Computed variants of a nanobody against a Nif11 domain-containing protein

Target, Nif11 domain-containing protein: MQPTPMTQTDAAVFGRLIKPDHSDFSPTAAREILSLQFDDDDKARMHQLSLKAQEGTLTPDEQAEIESYRRAGYMLGVLWSKARLSLSRAGLGAANGHHT
Starting nanobody, the first working design, with residues numbered sequentially along each chain: QVQLQESGGGLVQAGGSLRLSCAASGTDFSRQSMGWYRQAPGKEREFVAAINSVGDTDYADSVKGRFTISRDNAKNTVYLQMNSLKPEDTAVYYCAVSKEPDYWPYLFDYWGQGTQVTVSS

Structure prediction before any mutation:
């Protein structure tokens, strides 16, 4: 049984902690946060899980694994958003990221 | 309820270009991650490109510098611009969309039927 969406949901609590709409990371901290990413093994695993979900072959443990990746990805994305905003406000714009 | 409709595939000469489109309905795309996968005959489906809800992109190494993913939230559409095409790019290309809003593009839940791209030498 999953927790109900309330003021104490993981997303709401994390948002209050991180404050992703504030641009108050230092440039050094923002760059370090932008360097965080899933490694190639985790990327490959997430692709595999997506394909297994499409095929209908996920086990219950693999369903839990997907939710763990989803939560971690959400948390990292919020941190990246704040980091990018912080660099943009300092006039340093993102020089690295997951796109080319 | 979510429906994904790919278009833009076809036959093209090596070195040519194509633009794939994926129109989606049944969900709000401004907050979803979207992506493209491909499957060549006899091979497993593989990741090509993804774009998250804030516009960050990621690409397979084999297509970096040649392919560009983009999105138009007003049209609920994701695009794949494919330049400098090679015979090894021949595949069925599938659009994918995440079920939940998320910032990371690697977990996809909904898939299109695919569009064939054939690159002749």
């Amino acid at each position: 049984m999953q927790p109900t969406p309330m003021t104490q949901t993981d997303a709401a609590v994390f948002g209050r902690l991180i404050k992703p709409d504030h641009s108050d990371f230092s440039p050094t901290a923002a760059r370090e946060i932008l360097s965080l990413q899933f490694d190639d093994d985790d990327k490959a695993r997430m692709h595999q899980l997506s394909l297994k979900a499409q095929e209908g072959t996920l086990t219950p443990d693999e369903q839990a694994e997907i939710e763990s990746y989803r939560r971690a990805g959400y948390m990292l994305g919020v941190l990246w958003s704040k980091a990018r905003l912080s660099l943009s406000r300092a006039g340093l714009g993102a020089a690295n990221g997951h796109h080319t | 309820q979510v429906q994904l409709q790919e278009s833009g595939g076809g036959l093209v000469q090596a070195g040519g270009s194509l633009r794939l489109s994926c129109a989606a309905s049944g969900t709000d795309f401004s907050r979803q991650s979207m992506g493209w996968y491909r499957q060549a005959p006899g091979k497993e489906r593989e990741f090509v490109a993804a774009i998250n809800s804030v516009g960050d992109t990621d690409y397979a190494d084999s297509v970096k510098g040649r392919f560009t993913i983009s999105r138009d939230n007003a049209k609920n559409t994701v695009y794949l611009q494919m330049n400098s095409l090679k015979p090894e790019d021949t595949a069925v290309y599938y659009c994918a969309v995440s079920k939940e809003p998320d910032y990371w593009p690697y977990l996809f839940d909904y898939w299109g039927q695919g569009t064939q791209v054939t690159v002749s030498s």
All structures were modelled, and every shift in binding was a prediction, not a measurement.

1. The first variant carried Y106L and F108W, both in CDR3. In the working design, Tyr106 packed on the target's Lys43, Met46 and His47, and the backbones of Tyr106 and Phe108 each hydrogen-bonded to the target's Ser50. In comparison to the working design, the binder carrying Y106L and F108W showed a predicted loss of affinity for the target, and it was set aside. The model did not place the new side chains reliably. Leucine lacks tyrosine's aromatic ring, which may have cost packing, but the two changes were not separated.

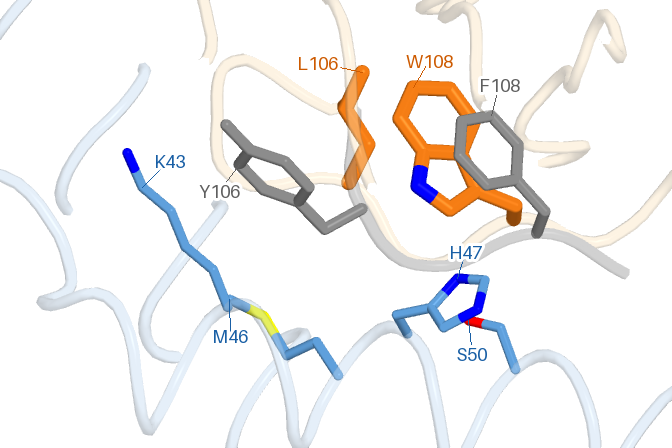
Close-up of Y106L and F108W near the target's Lys43, Met46, His47 and Ser50, with the old side chains gray, the new ones orange and the target's residues blue. These views use one predicted model apiece and draw its polar contacts as dashes; some don't hold up in repeat predictions, and the text doesn't count them.

2. The next variant combined F108A with D109L, again in CDR3. Phe108 bonded to the target's Ser50 through its backbone, and Asp109 formed a salt bridge with the target's Arg70. With F108A and D109L introduced into the binder, binding to the target was predicted to weaken, and the working design was kept. The new contacts could not be modelled with confidence. Leucine carries no charge to pair with Arg70, a plausible part of the loss.

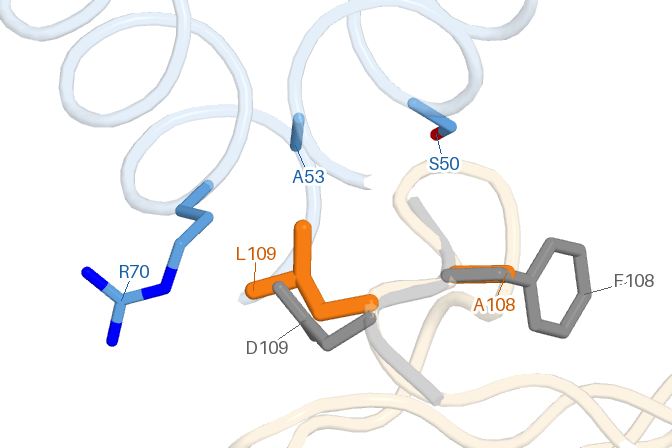
Close-up of F108A and D109L with the target's Ser50, Ala53 and Arg70.

3. D58V in CDR2 was paired with W104Y in CDR3. Asp58 formed a salt bridge with the target's Lys43, while Trp104 packed broadly on the target's Gln37, Phe38, Gly73, Leu76 and Trp80. The D58V and W104Y substitutions together were predicted to reduce affinity for the target strongly, and neither was carried forward. No dependable arrangement of the new side chains emerged. Valine cannot replace the charge that faced Lys43, which probably contributed.

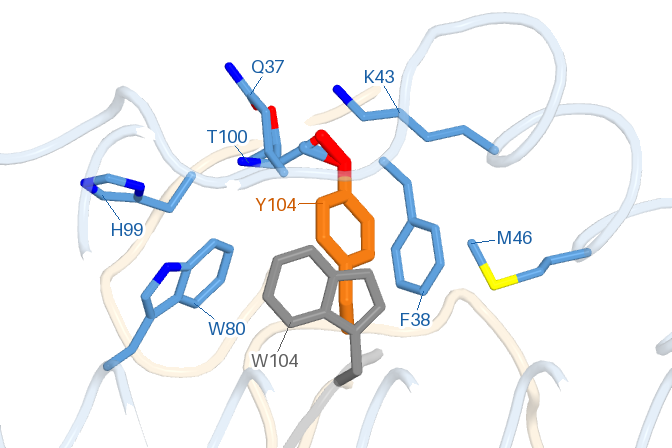
Close-up of W104Y with the target's Gln37, Phe38, Lys43, Met46, Trp80, His99 and Thr100.

4. W104Y was tried again, this time with Y106F. Trp104 still packed on Gln37, Phe38, Gly73, Leu76 and Trp80 of the target, and Tyr106 on Lys43, Met46 and His47, with its backbone bonded to Ser50. In comparison to the working design, the binder carrying W104Y and Y106F showed about the same predicted affinity for the target, so the working design stayed. Tyr104 lost only the contact with Gln37. Phe106 kept only His47, while the binder's Asp58 gained a hydrogen bond to that histidine. Keeping aromatic rings at both positions may explain the small effect, and it points to D58V as the likelier source of the previous variant's loss.

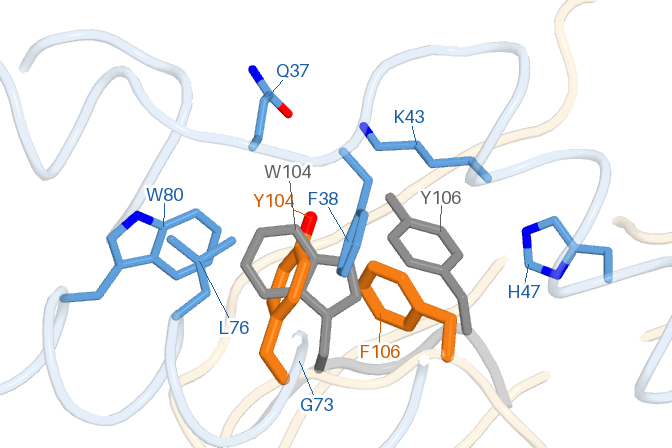
Close-up of W104Y and Y106F with the target's Gln37, Phe38, Lys43, His47, Gly73, Leu76 and Trp80.

5. This variant joined E100K and L107H in CDR3. Glu100 had no steady contact with the target, whereas Leu107 packed on the target's Met46, Ile66, Tyr69 and Arg70. With E100K and L107H introduced into the binder, binding to the target was predicted to weaken greatly, and the pair was dropped. The altered side chains had no trustworthy placement. Histidine is more polar than leucine and probably suits Met46 and Ile66 less well, though a contribution from E100K cannot be excluded.

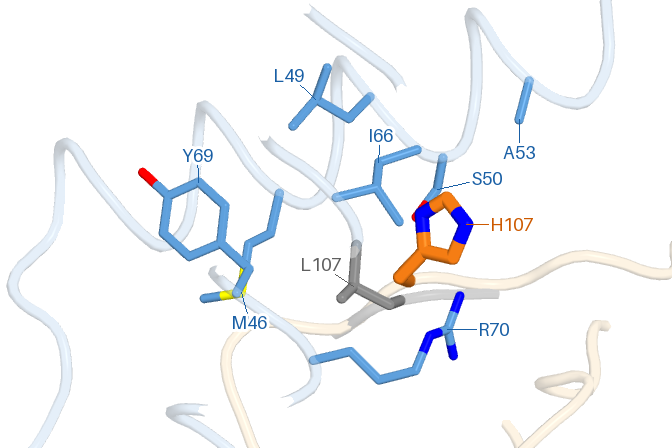
Close-up of L107H, with the variant laid onto the earlier design's pose, near the target's Met46, Leu49, Ser50, Ala53, Ile66, Tyr69 and Arg70.

6. Y106D and F108D put two acids into CDR3. Tyr106 packed on Lys43, Met46 and His47 of the target, and both original residues made backbone hydrogen bonds to its Ser50. The Y106D and F108D substitutions were predicted to reduce affinity for the target severely, and the working design was retained. The modelled contacts were too uncertain to interpret. Aspartate is small and charged, so the loss of aromatic surface probably outweighed any attraction to Lys43.

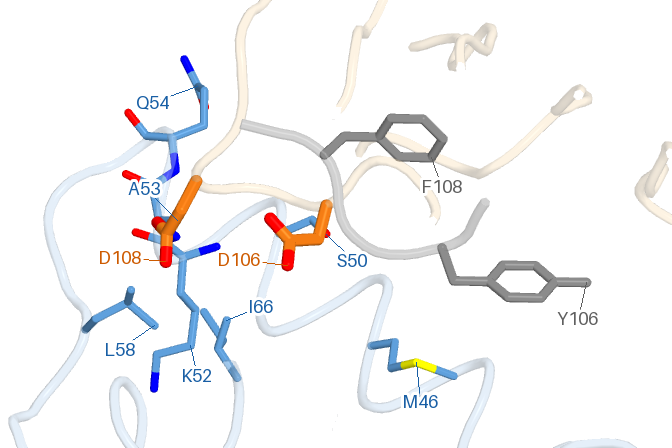
Close-up of Y106D and F108D, with the variant laid onto the earlier design's pose, near the target's Met46, Ser50, Lys52, Ala53, Gln54, Leu58 and Ile66.

7. T57V in CDR2 was combined with Y103F in CDR3. Thr57 made no steady contact, and Tyr103 packed on the target's Tyr74 and Gly77. In comparison to the working design, the binder carrying T57V and Y103F showed essentially no change in predicted affinity for the target, and it was not adopted. Val57 only grazed the target's His98, His99 and Thr100, while Phe103 kept Gly77 but lost Tyr74. The hydroxyl of Tyr103 therefore seemed to matter little.

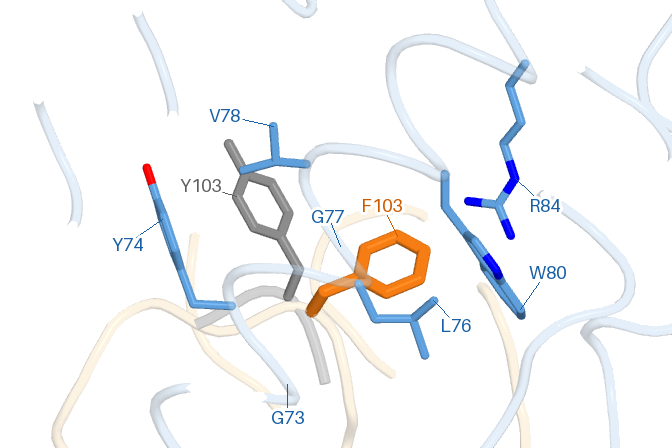
Close-up of Y103F with the target's Gly73, Tyr74, Leu76, Gly77, Val78, Trp80 and Arg84.

8. V54F in CDR2 was paired with W104G in CDR3. Val54 had no steady contact, while Trp104 packed on Gln37, Phe38, Gly73, Leu76 and Trp80 of the target. With V54F and W104G introduced into the binder, binding to the target was predicted to improve, and this variant became the working design. Phe54 packed on the target's Trp80 and Arg84, while Gly104 had only marginal contact with Trp80. New aromatic packing from position 54 may have compensated for the lost tryptophan.

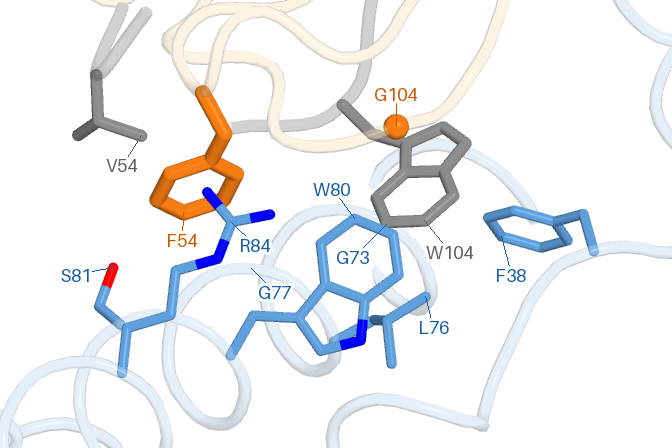
Close-up of V54F and W104G with the target's Phe38, Gly73, Leu76, Gly77, Trp80, Ser81 and Arg84.

9. D56S in CDR2 was joined by P105F in CDR3. Asp56 formed a salt bridge with the target's Arg84, packed on His99 and hydrogen-bonded to the backbone of Thr100; Pro105 packed on the target's Phe38, Met46 and Gly73. The D56S and P105F substitutions were predicted to reduce affinity for the target, and neither was kept. The binder shifted on the target, Ser56 had only slight contact with Arg84, and Phe105 held no steady contact. Loss of the charge opposite Arg84 is one likely factor.

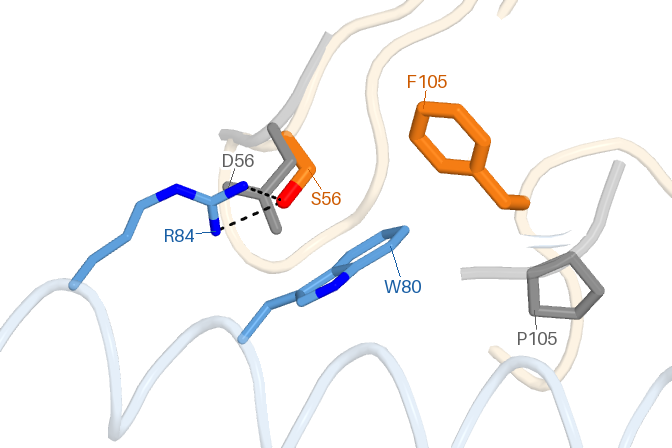
Close-up of D56S and P105F, with the old binder laid onto the new pose, near the target's Trp80 and Arg84.

10. Two neighboring CDR3 residues changed in G104V and P105V. Gly104 lightly touched the target's Trp80, and Pro105 packed on Phe38, Met46 and Gly73. In comparison to the working design, the binder carrying G104V and P105V showed a predicted gain in affinity for the target and replaced it. Val104 packed on Gly73, Leu76 and Trp80; Val105 kept Phe38 and Met46. The binder's Arg45, Phe54 and Phe108 gained packing on Gln54, Gly77 and Ser50, respectively, while Leu107 lost Tyr69. Added apolar surface at position 104 probably helped.

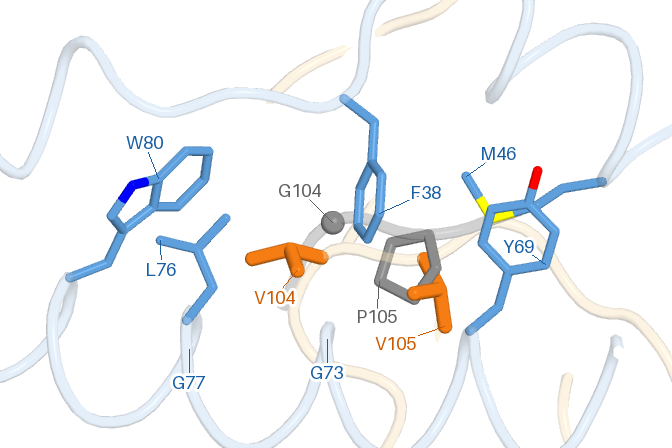
Close-up of G104V and P105V with the target's Phe38, Met46, Tyr69, Gly73, Leu76, Gly77 and Trp80.

11. S98T and P101E changed two CDR3 residues that had no steady contact with the target. With S98T and P101E introduced into the binder, binding to the target was predicted to improve, and both were carried forward. Neither new residue touched the target steadily. Elsewhere, the backbone of the binder's Phe54 gained a hydrogen bond to Arg84, while Arg45 lost Gln54 and Val104 lost Leu76. These mixed contacts do not clearly explain the gain.

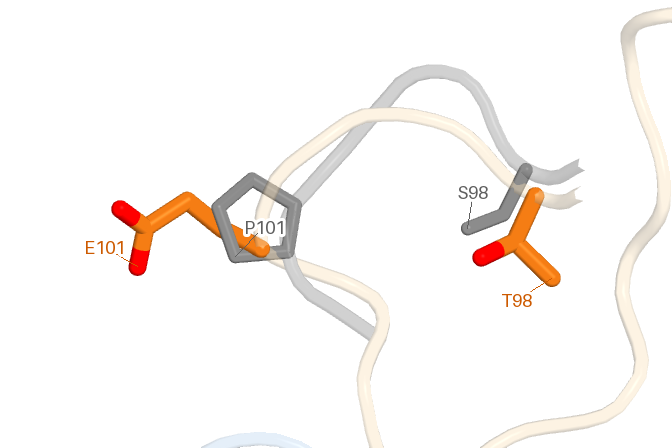
Close-up of S98T and P101E, with no target residue close enough to be drawn.

12. F54R in CDR2 was combined with K99R in CDR3. Phe54 packed on the target's Gly77, Trp80 and Arg84 and made a backbone hydrogen bond to Arg84; Lys99 packed on Arg70 despite their like charges. The F54R and K99R substitutions were predicted to reduce affinity for the target, and the working design was unchanged. Arg54 kept Trp80 and Arg84 but lost Gly77 and the backbone bond, while Arg99 behaved like the lysine. Repulsion between Arg54 and the target's Arg84 is a plausible cause.

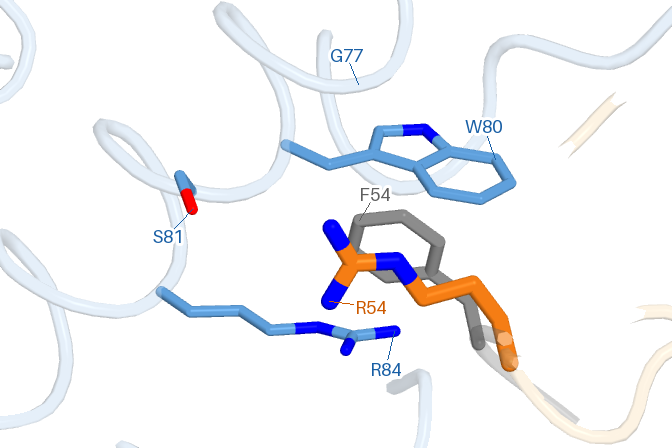
Close-up of F54R with the target's Gly77, Trp80, Ser81 and Arg84.

13. Y103L and Y106H were tested together in CDR3. Tyr103 packed on the target's Gly77; Tyr106 packed on Lys43, Met46 and His47, with its backbone bonded to Ser50. In comparison to the working design, the binder carrying Y103L and Y106H showed a large predicted loss of affinity for the target and was rejected. Leu103 still packed on Gly77, but His106 kept only the backbone bond. Phe54 also lost Gly77 and its bond to Arg84, and Asp58 lost Lys43, outweighing small gains by Val104 and Leu107. Histidine's smaller, more polar ring may have packed poorly at position 106.

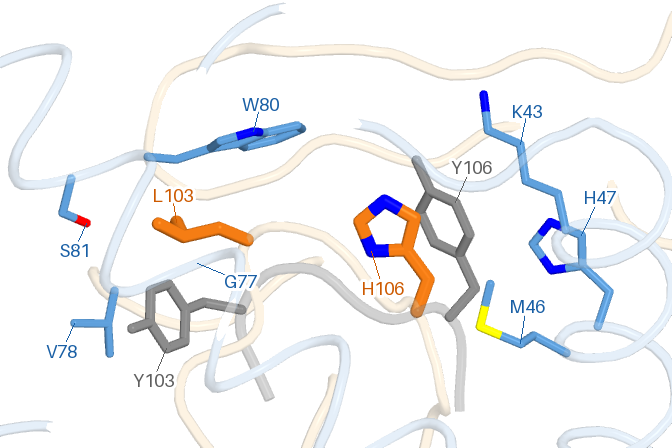
Close-up of Y103L and Y106H with the target's Lys43, Met46, His47, Gly77, Val78, Trp80 and Ser81.

14. L107I and F108Q altered adjacent CDR3 residues. Leu107 packed on the target's Met46, Ile66 and Tyr69, while Phe108 packed on Ser50 and bonded to it through its backbone. With L107I and F108Q introduced into the binder, binding to the target was predicted to weaken sharply, and the pair was discarded. Ile107 kept its contacts and added Arg70; Gln108 kept only the backbone bond. Asp58 regained its salt bridge with Lys43 but lost His47, Val105 lost Phe38, and Phe54 lost its backbone bond. Replacing an aromatic side chain with a polar one at 108 may have contributed, but the contacts do not fully explain so large a drop.

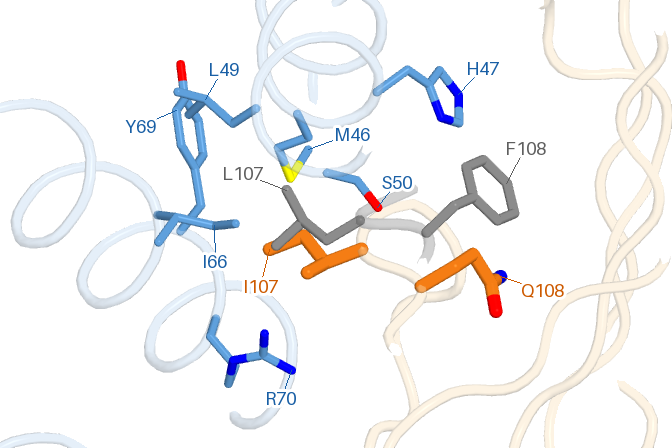
Close-up of L107I and F108Q with the target's Met46, His47, Leu49, Ser50, Ile66, Tyr69 and Arg70.

15. N52L and D58P both fell in CDR2. Asn52 made slight contact with the target's Trp80, while Asp58 packed on Lys43 and hydrogen-bonded to His47. The N52L and D58P substitutions were predicted to reduce affinity for the target drastically, and the working design was kept. Leu52 had no steady contact, and Pro58 packed only on His47. Phe54 also lost its contacts with Arg84. Proline's side chain has neither charge nor hydrogen-bonding groups, so it probably could not replace Asp58.

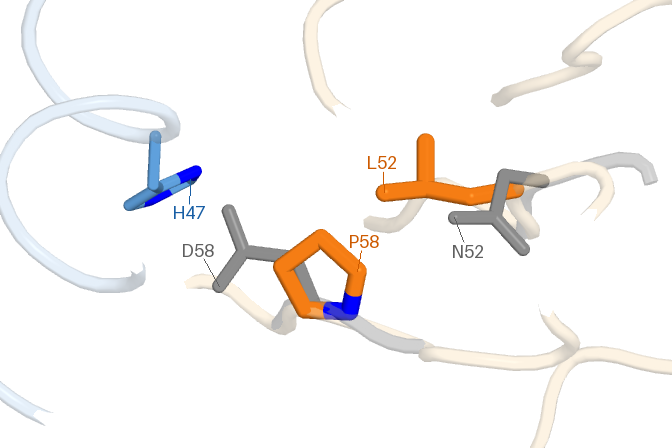
Close-up of N52L and D58P, with the old binder laid onto the new pose, near the target's His47.

16. Y103R and Y106F changed two CDR3 residues. Tyr103 packed on the target's Gly77, and Tyr106 on Lys43, Met46 and His47, with a backbone bond to Ser50. In comparison to the working design, the binder carrying Y103R and Y106F showed a predicted gain in affinity for the target and took its place. Arg103 hydrogen-bonded to Ser81. Phe106 kept Lys43, His47 and the backbone bond, losing only Met46. Asp56 gained packing on Trp80, and Leu107 on Leu49. The new polar contact at 103, with an aromatic ring retained at 106, may account for the gain.

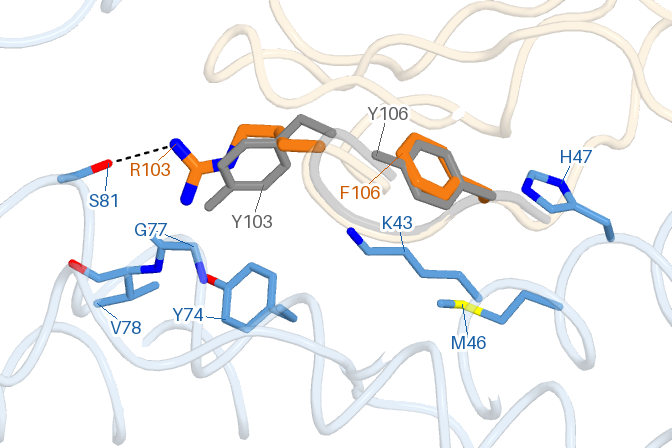
Close-up of Y103R and Y106F with the target's Lys43, Met46, His47, Tyr74, Gly77, Val78 and Ser81.

This last variant was the best design overall, with binding predicted to be far stronger than that of the starting nanobody. It carried V54F, S98T, P101E, Y103R, W104V, P105V and Y106F.
Final design: QVQLQESGGGLVQAGGSLRLSCAASGTDFSRQSMGWYRQAPGKEREFVAAINSFGDTDYADSVKGRFTISRDNAKNTVYLQMNSLKPEDTAVYYCAVTKEEDRVVFLFDYWGQGTQVTVSS

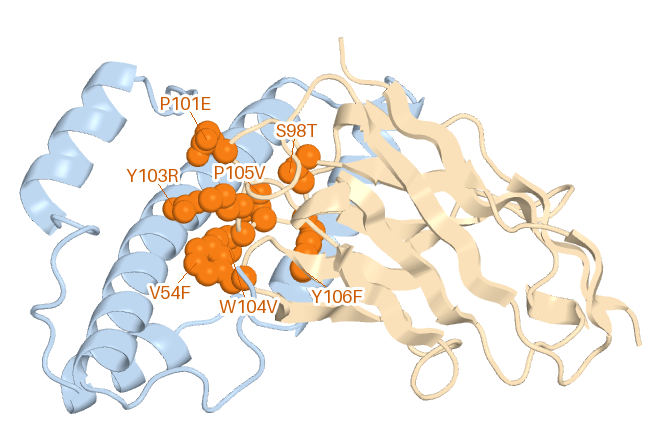
The whole final complex, with the target pale blue, the binder pale orange and the side chains that differ from the start shown as orange spheres.

For this target, the predictions favor an apolar and aromatic CDR3 surface flanked by acids. Position 106 favors an aromatic ring, and phenylalanine serves without tyrosine's hydroxyl; leucine, histidine and aspartate all appeared in weaker variants. Leucine at 107 and phenylalanine at 108 are best kept, although their replacements were always tested in pairs. Valines at 104 and 105 suit the area around Phe38, Met46 and Trp80, and a large aromatic at 104 is not essential. Arginine at 103 can reach Ser81.

In CDR2, phenylalanine at 54 suits Trp80 and Gly77, whereas arginine there risks repulsion from Arg84. Aspartate at 58 is favored near Lys43 and His47, since both variants that replaced it fell sharply. Aspartates at 102 and 109 offer charge pairing with Arg70, though 102 was never varied. The predictions advise against removing these acids or placing polar or charged side chains at 106 and 108. The benefit of S98T and P101E remains unexplained, so it offers no general rule.